Design review of a minibinder against a Nitrincola nickel uptake protein

The target was the Nitrincola protein annotated as a nickel uptake substrate-specific transmembrane region, or possibly one domain of it: MAPLTLKNLGCIGLLLTFTLNVNASEYWTGGIGLESRQEAPQKNTRFEFFDQSRAYIADIDFTITNSTGDTLIEGLATGPWLILELPDGLYTFTGTQRDTKTQRRHPFSVRQGQSQTHRIQY

The starting design was a 65-residue minibinder: MREWVEVELKDKNGNEIVIFIEYINDKKVLLEVFHKEKLVFKEKVEEKELPRIVEEILEEIEEKL

Here is the predicted structure of the unmutated complex.
């Protein structure tokens, strides 16, 4: 169901819950091929995923949690790049590669005015 | 044991900062920070302290600009 009702933006409790739970539009994934990389949005946080041979990998089930353990964003990185915009703060990335079930956990911080690229080896 | 993370960012003057994180075990990492291709920090640290330590190093880098 598409969130067509802009009027629900005035309902603070409902809107906050909906945006936290359905924030798939708050991340971008791609990076397969030159065209996809040229279309990647410029946001403050990028993850790139690699195997032990330093080849790009994809299909990473991920969560971004805040310092108190609340899940803010969750989804599937279908490409080797995951791009999102986060406010200043402390976070933990947790990502599980579907093929291997290998999980990586990476704590990180976001600072105003800085873009960061996190290259994670699985 | 080849678990690593590399973090790339820029200081406010546009110069490169590279952070290498090598996971030693489930509690400790080797943290290396390069600024302008020069090593400015290299220590084993507790993984749970990693964000705080990185923020302190980044603040020190910015203070010297």
């Amino acid at each position: 169901m598409a969130p067509l009702t802009l009027k629900n933006l005035g309902c603070i409790g409902l809107l906050l819950t909906f945006t936290l739970n359905v924030n798939a539009s708050e991340y971008w994934t791609g990076g397969i091929g030159l065209e996809s990389r040229q279309e990647a949005p410029q946001k403050n946080t990028r993850f790139e995923f690699f195997d032990q041979s330093r080849a790009y990998i994809a299909d990473i089930d991920f969560t971004i949690t805040n310092s108190t353990g609340d899940t803010l964003i969750e989804g599937l990185a279908t490409g080797p790049w995951l791009i999102l915009e986060l406010p200043d703060g402390l976070y933990t990335f947790t990502g599980t590669q579907r093929d291997t079930k290998t999980q990586r956990r990476h704590p990180f911080s976001v600072r105003q005015g800085q873009s960061q690229t996190h290259r994670i080896q699985y | 044991m080849r678990e690593w993370v590399e973090v790339e960012l820029k200081d406010k003057n546009g110069n490169e900062i590279v952070i290498f994180i090598e996971y030693i075990n489930d509690k400790k990492v080797l943290l290396e920070v390069f600024h302008k291709e020069k090593l400015v920090f290299k220590e084993k640290v507790e993984e749970k302290e990693l964000p705080r330590i990185v923020e302190e190093i980044l603040e020190e880098i910015e203070e010297k600009l």

The site lay mainly on target strands rich in arginine, histidine and glutamine. The binder's first strand paired with a target strand, through backbone hydrogen bonds from binder W4, E6 and E8 to target Q121, R119 and T117. Binder V5, V7 and L9 rested against a surface formed by target H106, I120, H118, Q116 and Q114. Binder E3 formed a salt bridge with target R104, as binder E6 and E8 did with target R119. Alongside, E47, P51, E55 and L58 of the binder's helix met the target stretch from R105 to R111.

All structures and binding outcomes described here were computed, and none was measured. Each variant was made from, and compared with, the best design up to that point, called the baseline. Substitutions always refer to the binder.

1. L9→K, in the first strand, ranked worse than the starting design. The leucine had lain against target Q114 and Q116. The lysine stayed against Q116 and hydrogen-bonded to it, but left Q114. New contacts from binder M1 to target Q52 and from binder E8 to target R119 did not rescue the variant. An exposed hydrogen bond may have been a poor exchange for the fit of leucine, particularly as it brought a positive charge to an arginine-rich surface.

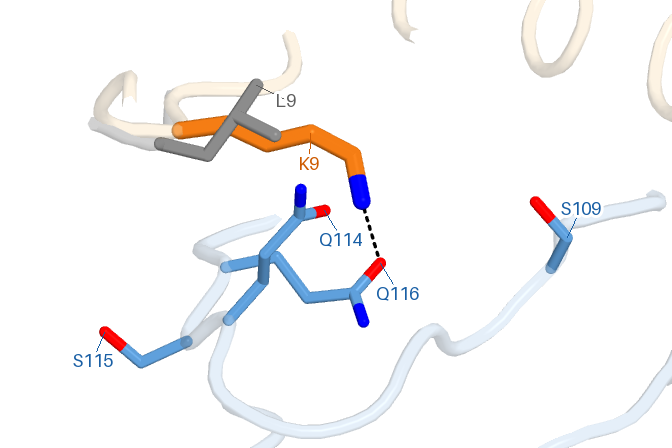
L9→K beside target S109, Q114, S115 and Q116, with the old side chain in gray, the new one in orange and target residues in blue. Dashes in these pictures mark polar contacts in a single prediction; a bond that most other predictions lack is treated as absent in the text.

2. Y23→F/E55→K ranked far worse. In the baseline, binder Y23 on the second strand had only grazed target R104 through P107, while binder E55 on the helix had hydrogen-bonded to target S109 and lain against target R111 in a salt bridge. The variant could not be placed on the target with confidence. Reversing the charge beside R111 was a plausible cause, although this pair could not separate it from the loss of the tyrosine hydroxyl.

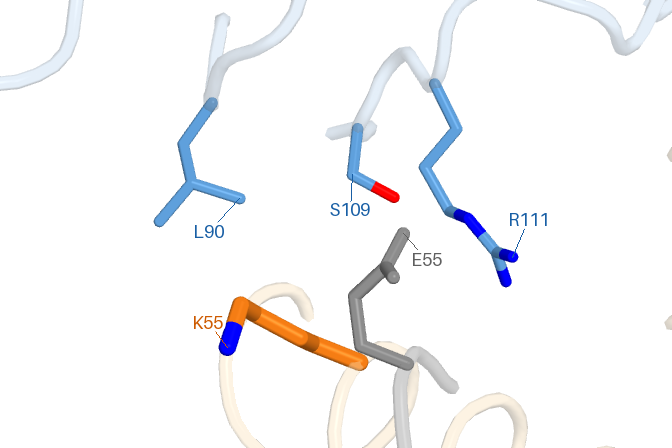
E55→K, shown with target L90, S109 and R111.

3. E62→A, late in the helix, was predicted to be tolerated, ranking about level with the baseline. The glutamate had made only marginal contact with target R111 and Q114, and the alanine had no persistent partner. Binder Y23 gained a hydrogen bond to the backbone of target R105, without evident benefit. The acid at position 62 appeared dispensable, and the starting design remained the baseline.

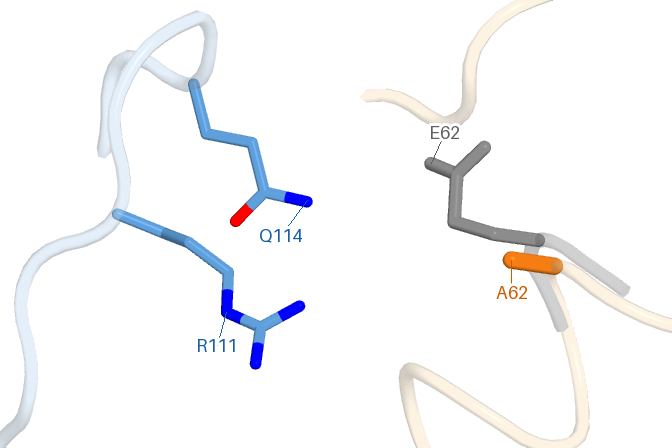
E62→A and nearby target R111 and Q114.

4. With E3→D/L9→F, the design was predicted to bind much more weakly. The aspartate preserved the packing and salt bridge with target R104, but position 3 lost its backbone hydrogen bond to target Q121. The phenylalanine met target Q114 and Q116 as the leucine had, and binder E55 lost its hydrogen bond to target S109. A shorter acid at one end of the strand or a bulky ring at the other may have shifted the binder's seating, but neither could be blamed alone.

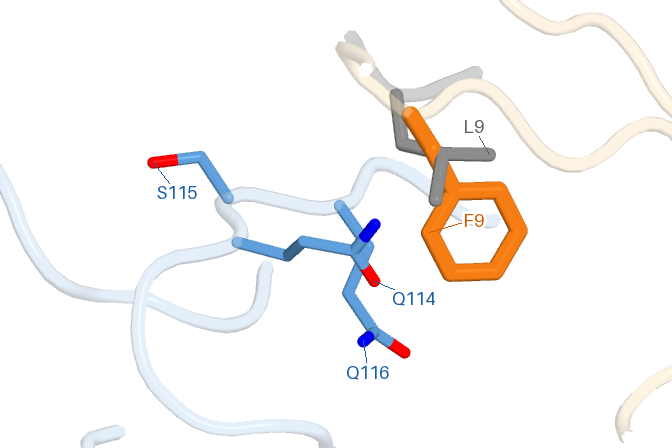
L9→F, with target Q114, S115 and Q116 drawn.

5. E6→Y/Y23→D was far inferior by the score. Binder E6 had engaged target R119 through backbone pairing, side-chain packing and a salt bridge, whereas binder Y23 had sat at the fringe of the interface. No reliable complex emerged for the variant. The ring may have fitted poorly beside R119, or aspartate, a poor strand former, may have unsettled the binder's own sheet.

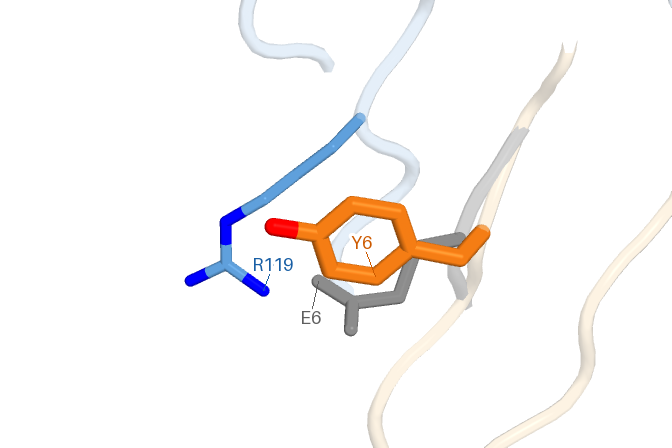
E6→Y next to target R119.

6. K10→P, in the first strand, ranked worse. The lysine had scarcely reached target Q114 and S115. With proline, position 10 gained a backbone hydrogen bond to Q114, and binder E62 also bonded to that glutamine, but binder E6 stopped packing against target R119. Proline restricts the backbone and lacks an amide hydrogen, so it may have distorted the pairing strand by more than the new bonds could repay.

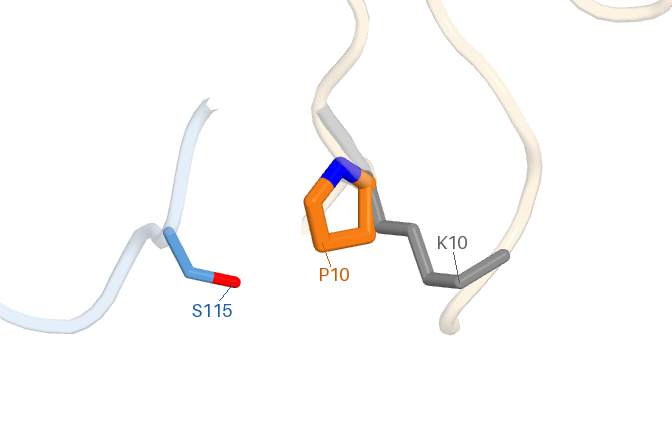
K10→P, shown with target S115.

7. V7→A was predicted to be severely damaging. The valine had sat in the middle of the pairing strand against target Q116 and H118, and with alanine there was no dependable bound arrangement. The substitution removed only two methyl groups, but these probably mattered both for filling the space against the target and for the β-branching that favors an extended strand.

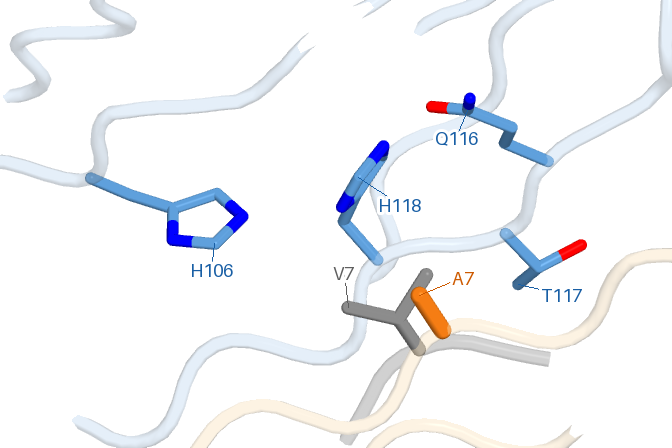
V7→A among target H106, Q116, T117 and H118.

8. E6→G ranked far worse. Glycine retained the backbone pairing with target R119 but gave up the glutamate's packing and salt bridge. Binder W4 also lost contact with that arginine, while binder E8 came to rest on it and binder P51 reached target F108. Backbone pairing alone seemed insufficient. The cost could have come from the lost charge, the lost side-chain contact or the flexibility of glycine in a strand.

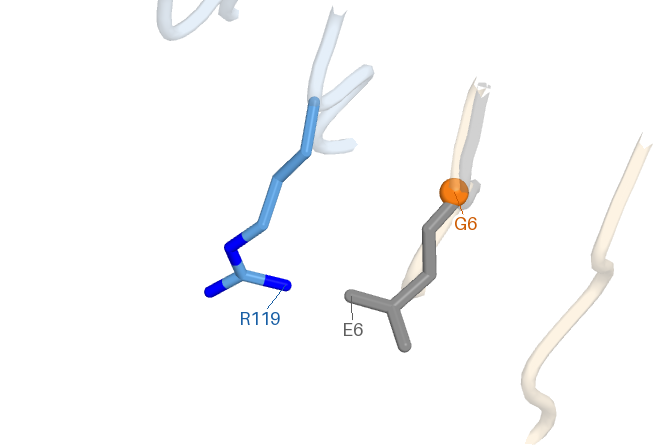
E6→G beside target R119.

9. E55→N, on the helix, was predicted to bind more tightly. Asparagine kept the hydrogen bond to target S109 and the packing against target R111, although the salt bridge disappeared. Elsewhere, binder Y23 gained a hydrogen bond to target H106, and binder P51 gained contact with target F108. The shorter, neutral side chain may have let the helix settle more favorably on the target. This variant became the baseline.

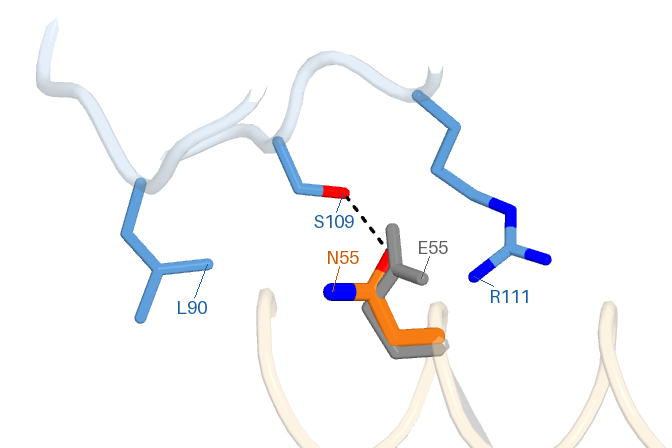
E55→N, with target L90, S109 and R111 drawn.

10. L9→Y/P51→F ranked far worse than the new baseline. Binder L9 had rested on target Q114 and Q116, and binder P51 on target P107 and F108. With aromatic rings at both positions, the binder's placement was too uncertain to read contacts from. One or both rings may have been too large for the available space, but their effects were not separated.

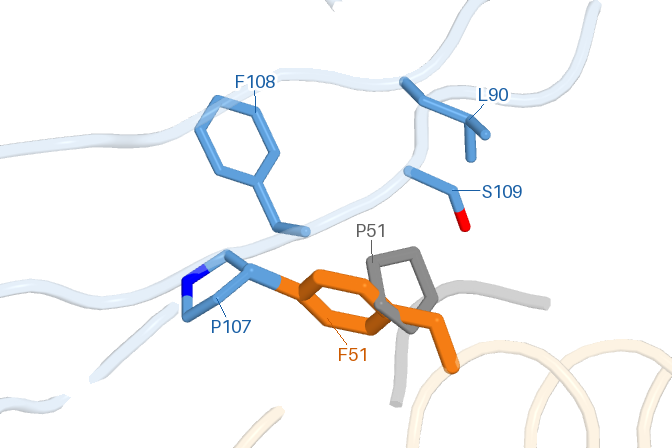
P51→F alongside target L90, P107, F108 and S109.

11. Y23→W left the ranking essentially unchanged. The tyrosine had been hydrogen-bonding from the second strand to target H106 and the backbone of target R105, whereas the tryptophan merely brushed those residues and target P107. The hydrogen bonds therefore seemed to add little, at least when another aromatic residue filled the position. The baseline kept its tyrosine.

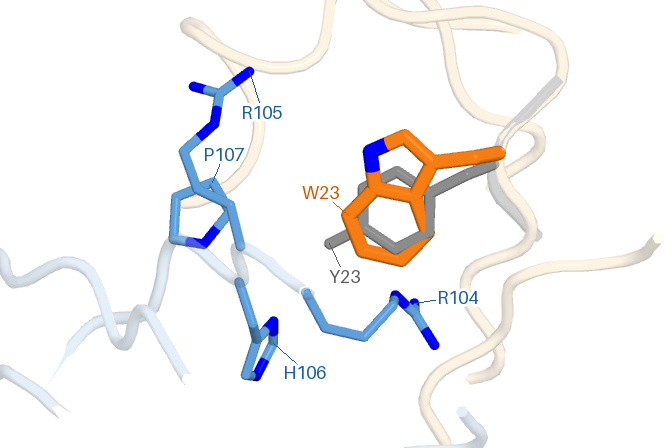
Y23→W near target R104, R105, H106 and P107.

12. E6→L was predicted to be tolerated, with no clear gain or loss. Leucine maintained the backbone pairing with target R119 and replaced the salt bridge with packing against the same residue, whose long side chain offers nonpolar surface as well as charge. Read beside the glycine variant, this suggested that position 6 needed a side chain able to support the strand and meet R119, but not necessarily an acid. The substitution was not carried forward.

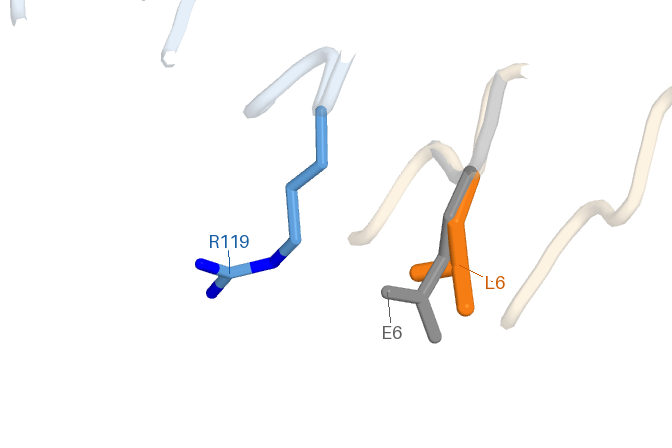
E6→L, shown with target R119.

13. W4→I/P51→L was superior by the score. Isoleucine preserved the backbone pairing with target Q121 but lacked the tryptophan's packing against it. On the helix, leucine covered target P107 and F108 as proline had, and extended to target L90. Binder R2 gained a backbone hydrogen bond to target Q52, while contacts from binder V7 to target Q116 and from binder E47 to target P107 lapsed. Fuller coverage of a hydrophobic patch and the strand preference of isoleucine were both plausible contributors, and neither was isolated. Both substitutions entered the baseline.

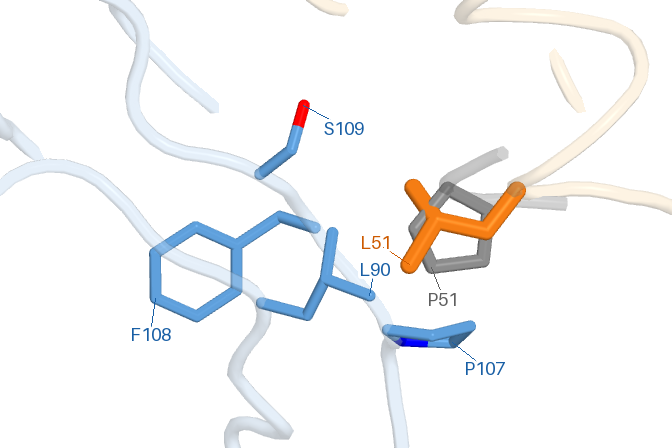
P51→L among target L90, P107, F108 and S109.

14. E59→D, further along the helix, ranked better. The glutamate had hardly engaged target R111, but the aspartate formed a salt bridge with it, and binder V7 regained its contact with target Q116. Since the charge was unchanged, the gain probably came from geometry, with the shorter side chain holding its carboxylate where the arginine could meet it. The substitution was carried forward with binder I4, L51 and N55.

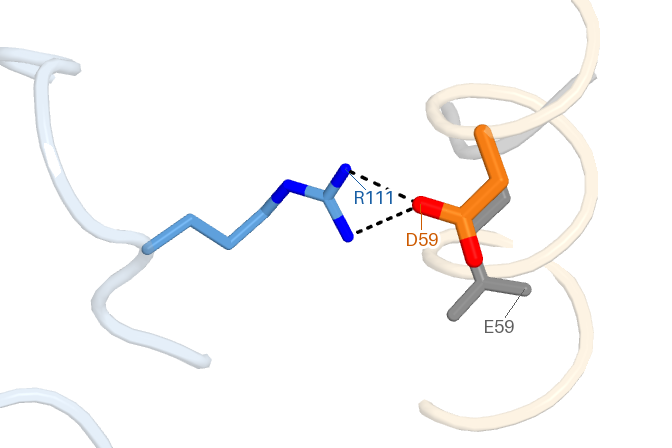
E59→D next to target R111.

15. M1→Q, at the binder's N-terminus, ranked about the same as the baseline. Glutamine lay against target Q52 just as methionine had. Binder E3 lost its salt bridge with target R104 and gained a hydrogen bond to the backbone of target R105, changes that may have offset each other. The terminal contact did not appear to depend on methionine, and the baseline stayed as it was.

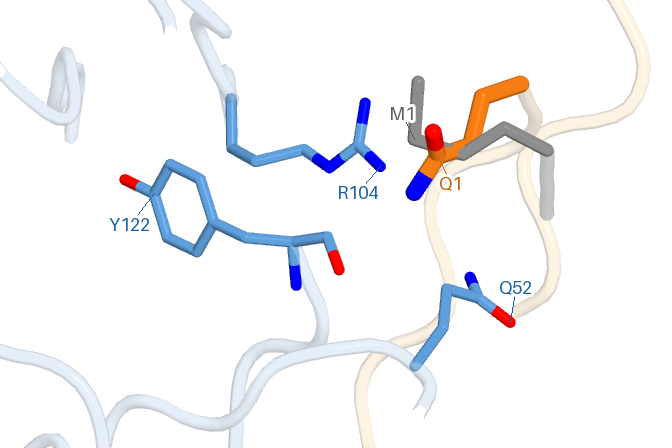
M1→Q, with target Q52, R104 and Y122 drawn.

16. N55→K was predicted to bind far more weakly. In this baseline the asparagine had hydrogen-bonded to target S109 and R111, and the lysine variant yielded no trustworthy complex. Unlike variant 2, this one isolated the lysine. A long, positively charged side chain probably disrupted those hydrogen bonds and was repelled by R111, which would explain why glutamate and asparagine both fared better here.

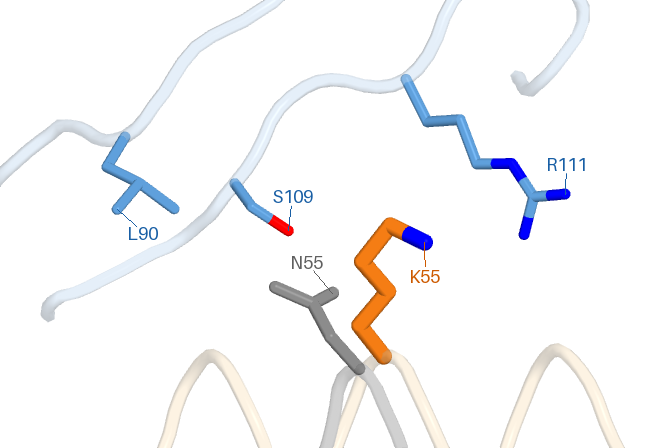
N55→K beside target L90, S109 and R111.

17. V7→I was inferior by the score. Isoleucine kept the valine's contacts with target Q116 and H118 and also reached target H106, so the contacts alone did not explain the decline. The extra carbon may have crowded a space that valine already filled. Together with the alanine variant, this pointed to a narrow size preference at the center of the strand.

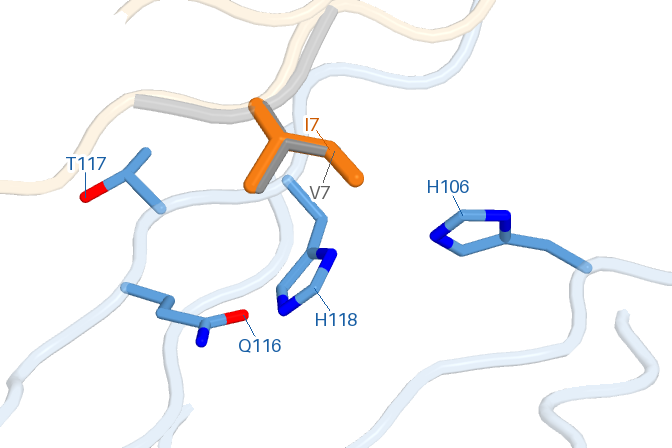
V7→I alongside target H106, Q116, T117 and H118.

18. E3→K/D59→Y ranked far worse. Binder E3 had lain against target R104 in a salt bridge, and binder D59 had paired with target R111 at the other end of the site. With both acids replaced, no convincing binding position was found. Losing these charge pairs and placing a lysine near R104 offered a likely explanation, though the share of each substitution remained unknown.

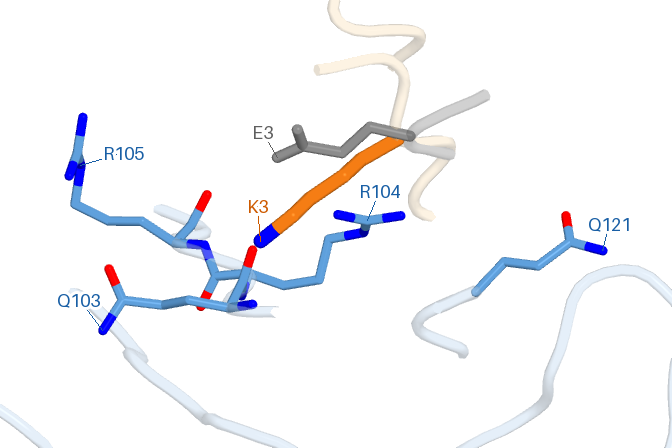
E3→K with target Q103, R104, R105 and Q121, the variant being laid onto the earlier design's pose.

19. E8→M, in the first strand, was predicted to be strongly damaging. Methionine kept the backbone pairing with target T117 and lay against both T117 and target R119, but the glutamate's salt bridge to R119 was gone. Binder V7 also lost contact with target Q116. A similar exchange of charge for packing had been tolerated at position 6, so position 8 appeared to be the more important place for an acid facing R119. The baseline kept its glutamate.

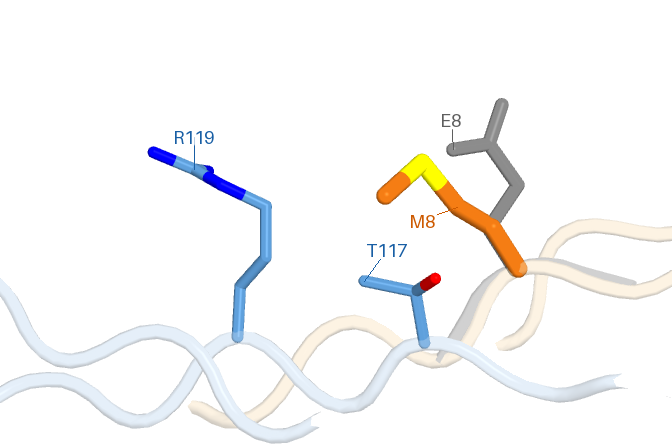
E8→M, shown with target T117 and R119.

The best design overall was variant 14, which carried W4→I/P51→L/E55→N/E59→D. It ranked far better than the starting design, and its interface was predicted with confidence.

Its sequence was: MREIVEVELKDKNGNEIVIFIEYINDKKVLLEVFHKEKLVFKEKVEEKELLRIVNEILDEIEEKL

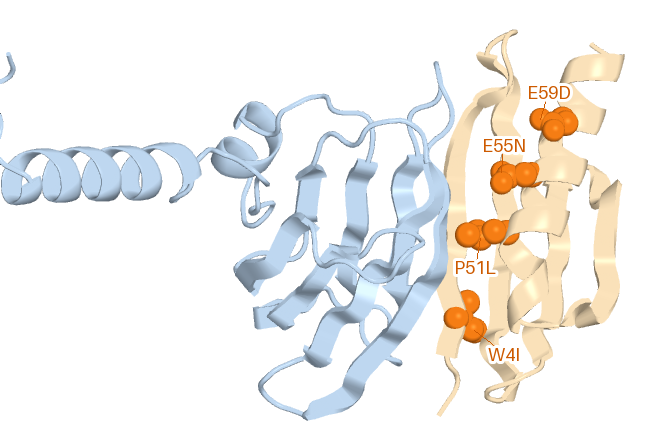
The whole final complex, with the target in pale blue, the binder in pale orange and the side chains that differ from the start as orange spheres.

For this target, the predictions favored a binder strand whose backbone at positions 4, 6 and 8 paired with target Q121, R119 and T117. Binder position 7, against target Q116 and H118, did best with valine, ahead of isoleucine and far ahead of alanine. Binder V5 covered target H106 and I120 but was never varied, and no replacement for binder L9 appeared in an improved design. An acid was strongly favored at binder position 8, facing target R119, whereas position 6 accepted glutamate or leucine. Binder E3 remained paired with target R104, although its replacements were tested only alongside other substitutions.

On the binder's helix, the predictions favored a short, neutral hydrogen-bonding residue, asparagine, at position 55 by target S109, and aspartate at position 59 for target R111, against which binder L58 also rested. Leucine at binder position 51, over target L90, P107 and F108, was favored jointly with isoleucine at position 4. Binder positions 1, 23 and 62 each tolerated the single substitution tried there. The predictions argued against lysine at positions 9 and 55, glycine or proline in the pairing strand, and removal of the acid at position 8. Aromatic residues at positions 6, 9, 51 and 59 also warranted caution, having appeared only in double variants that ranked far worse.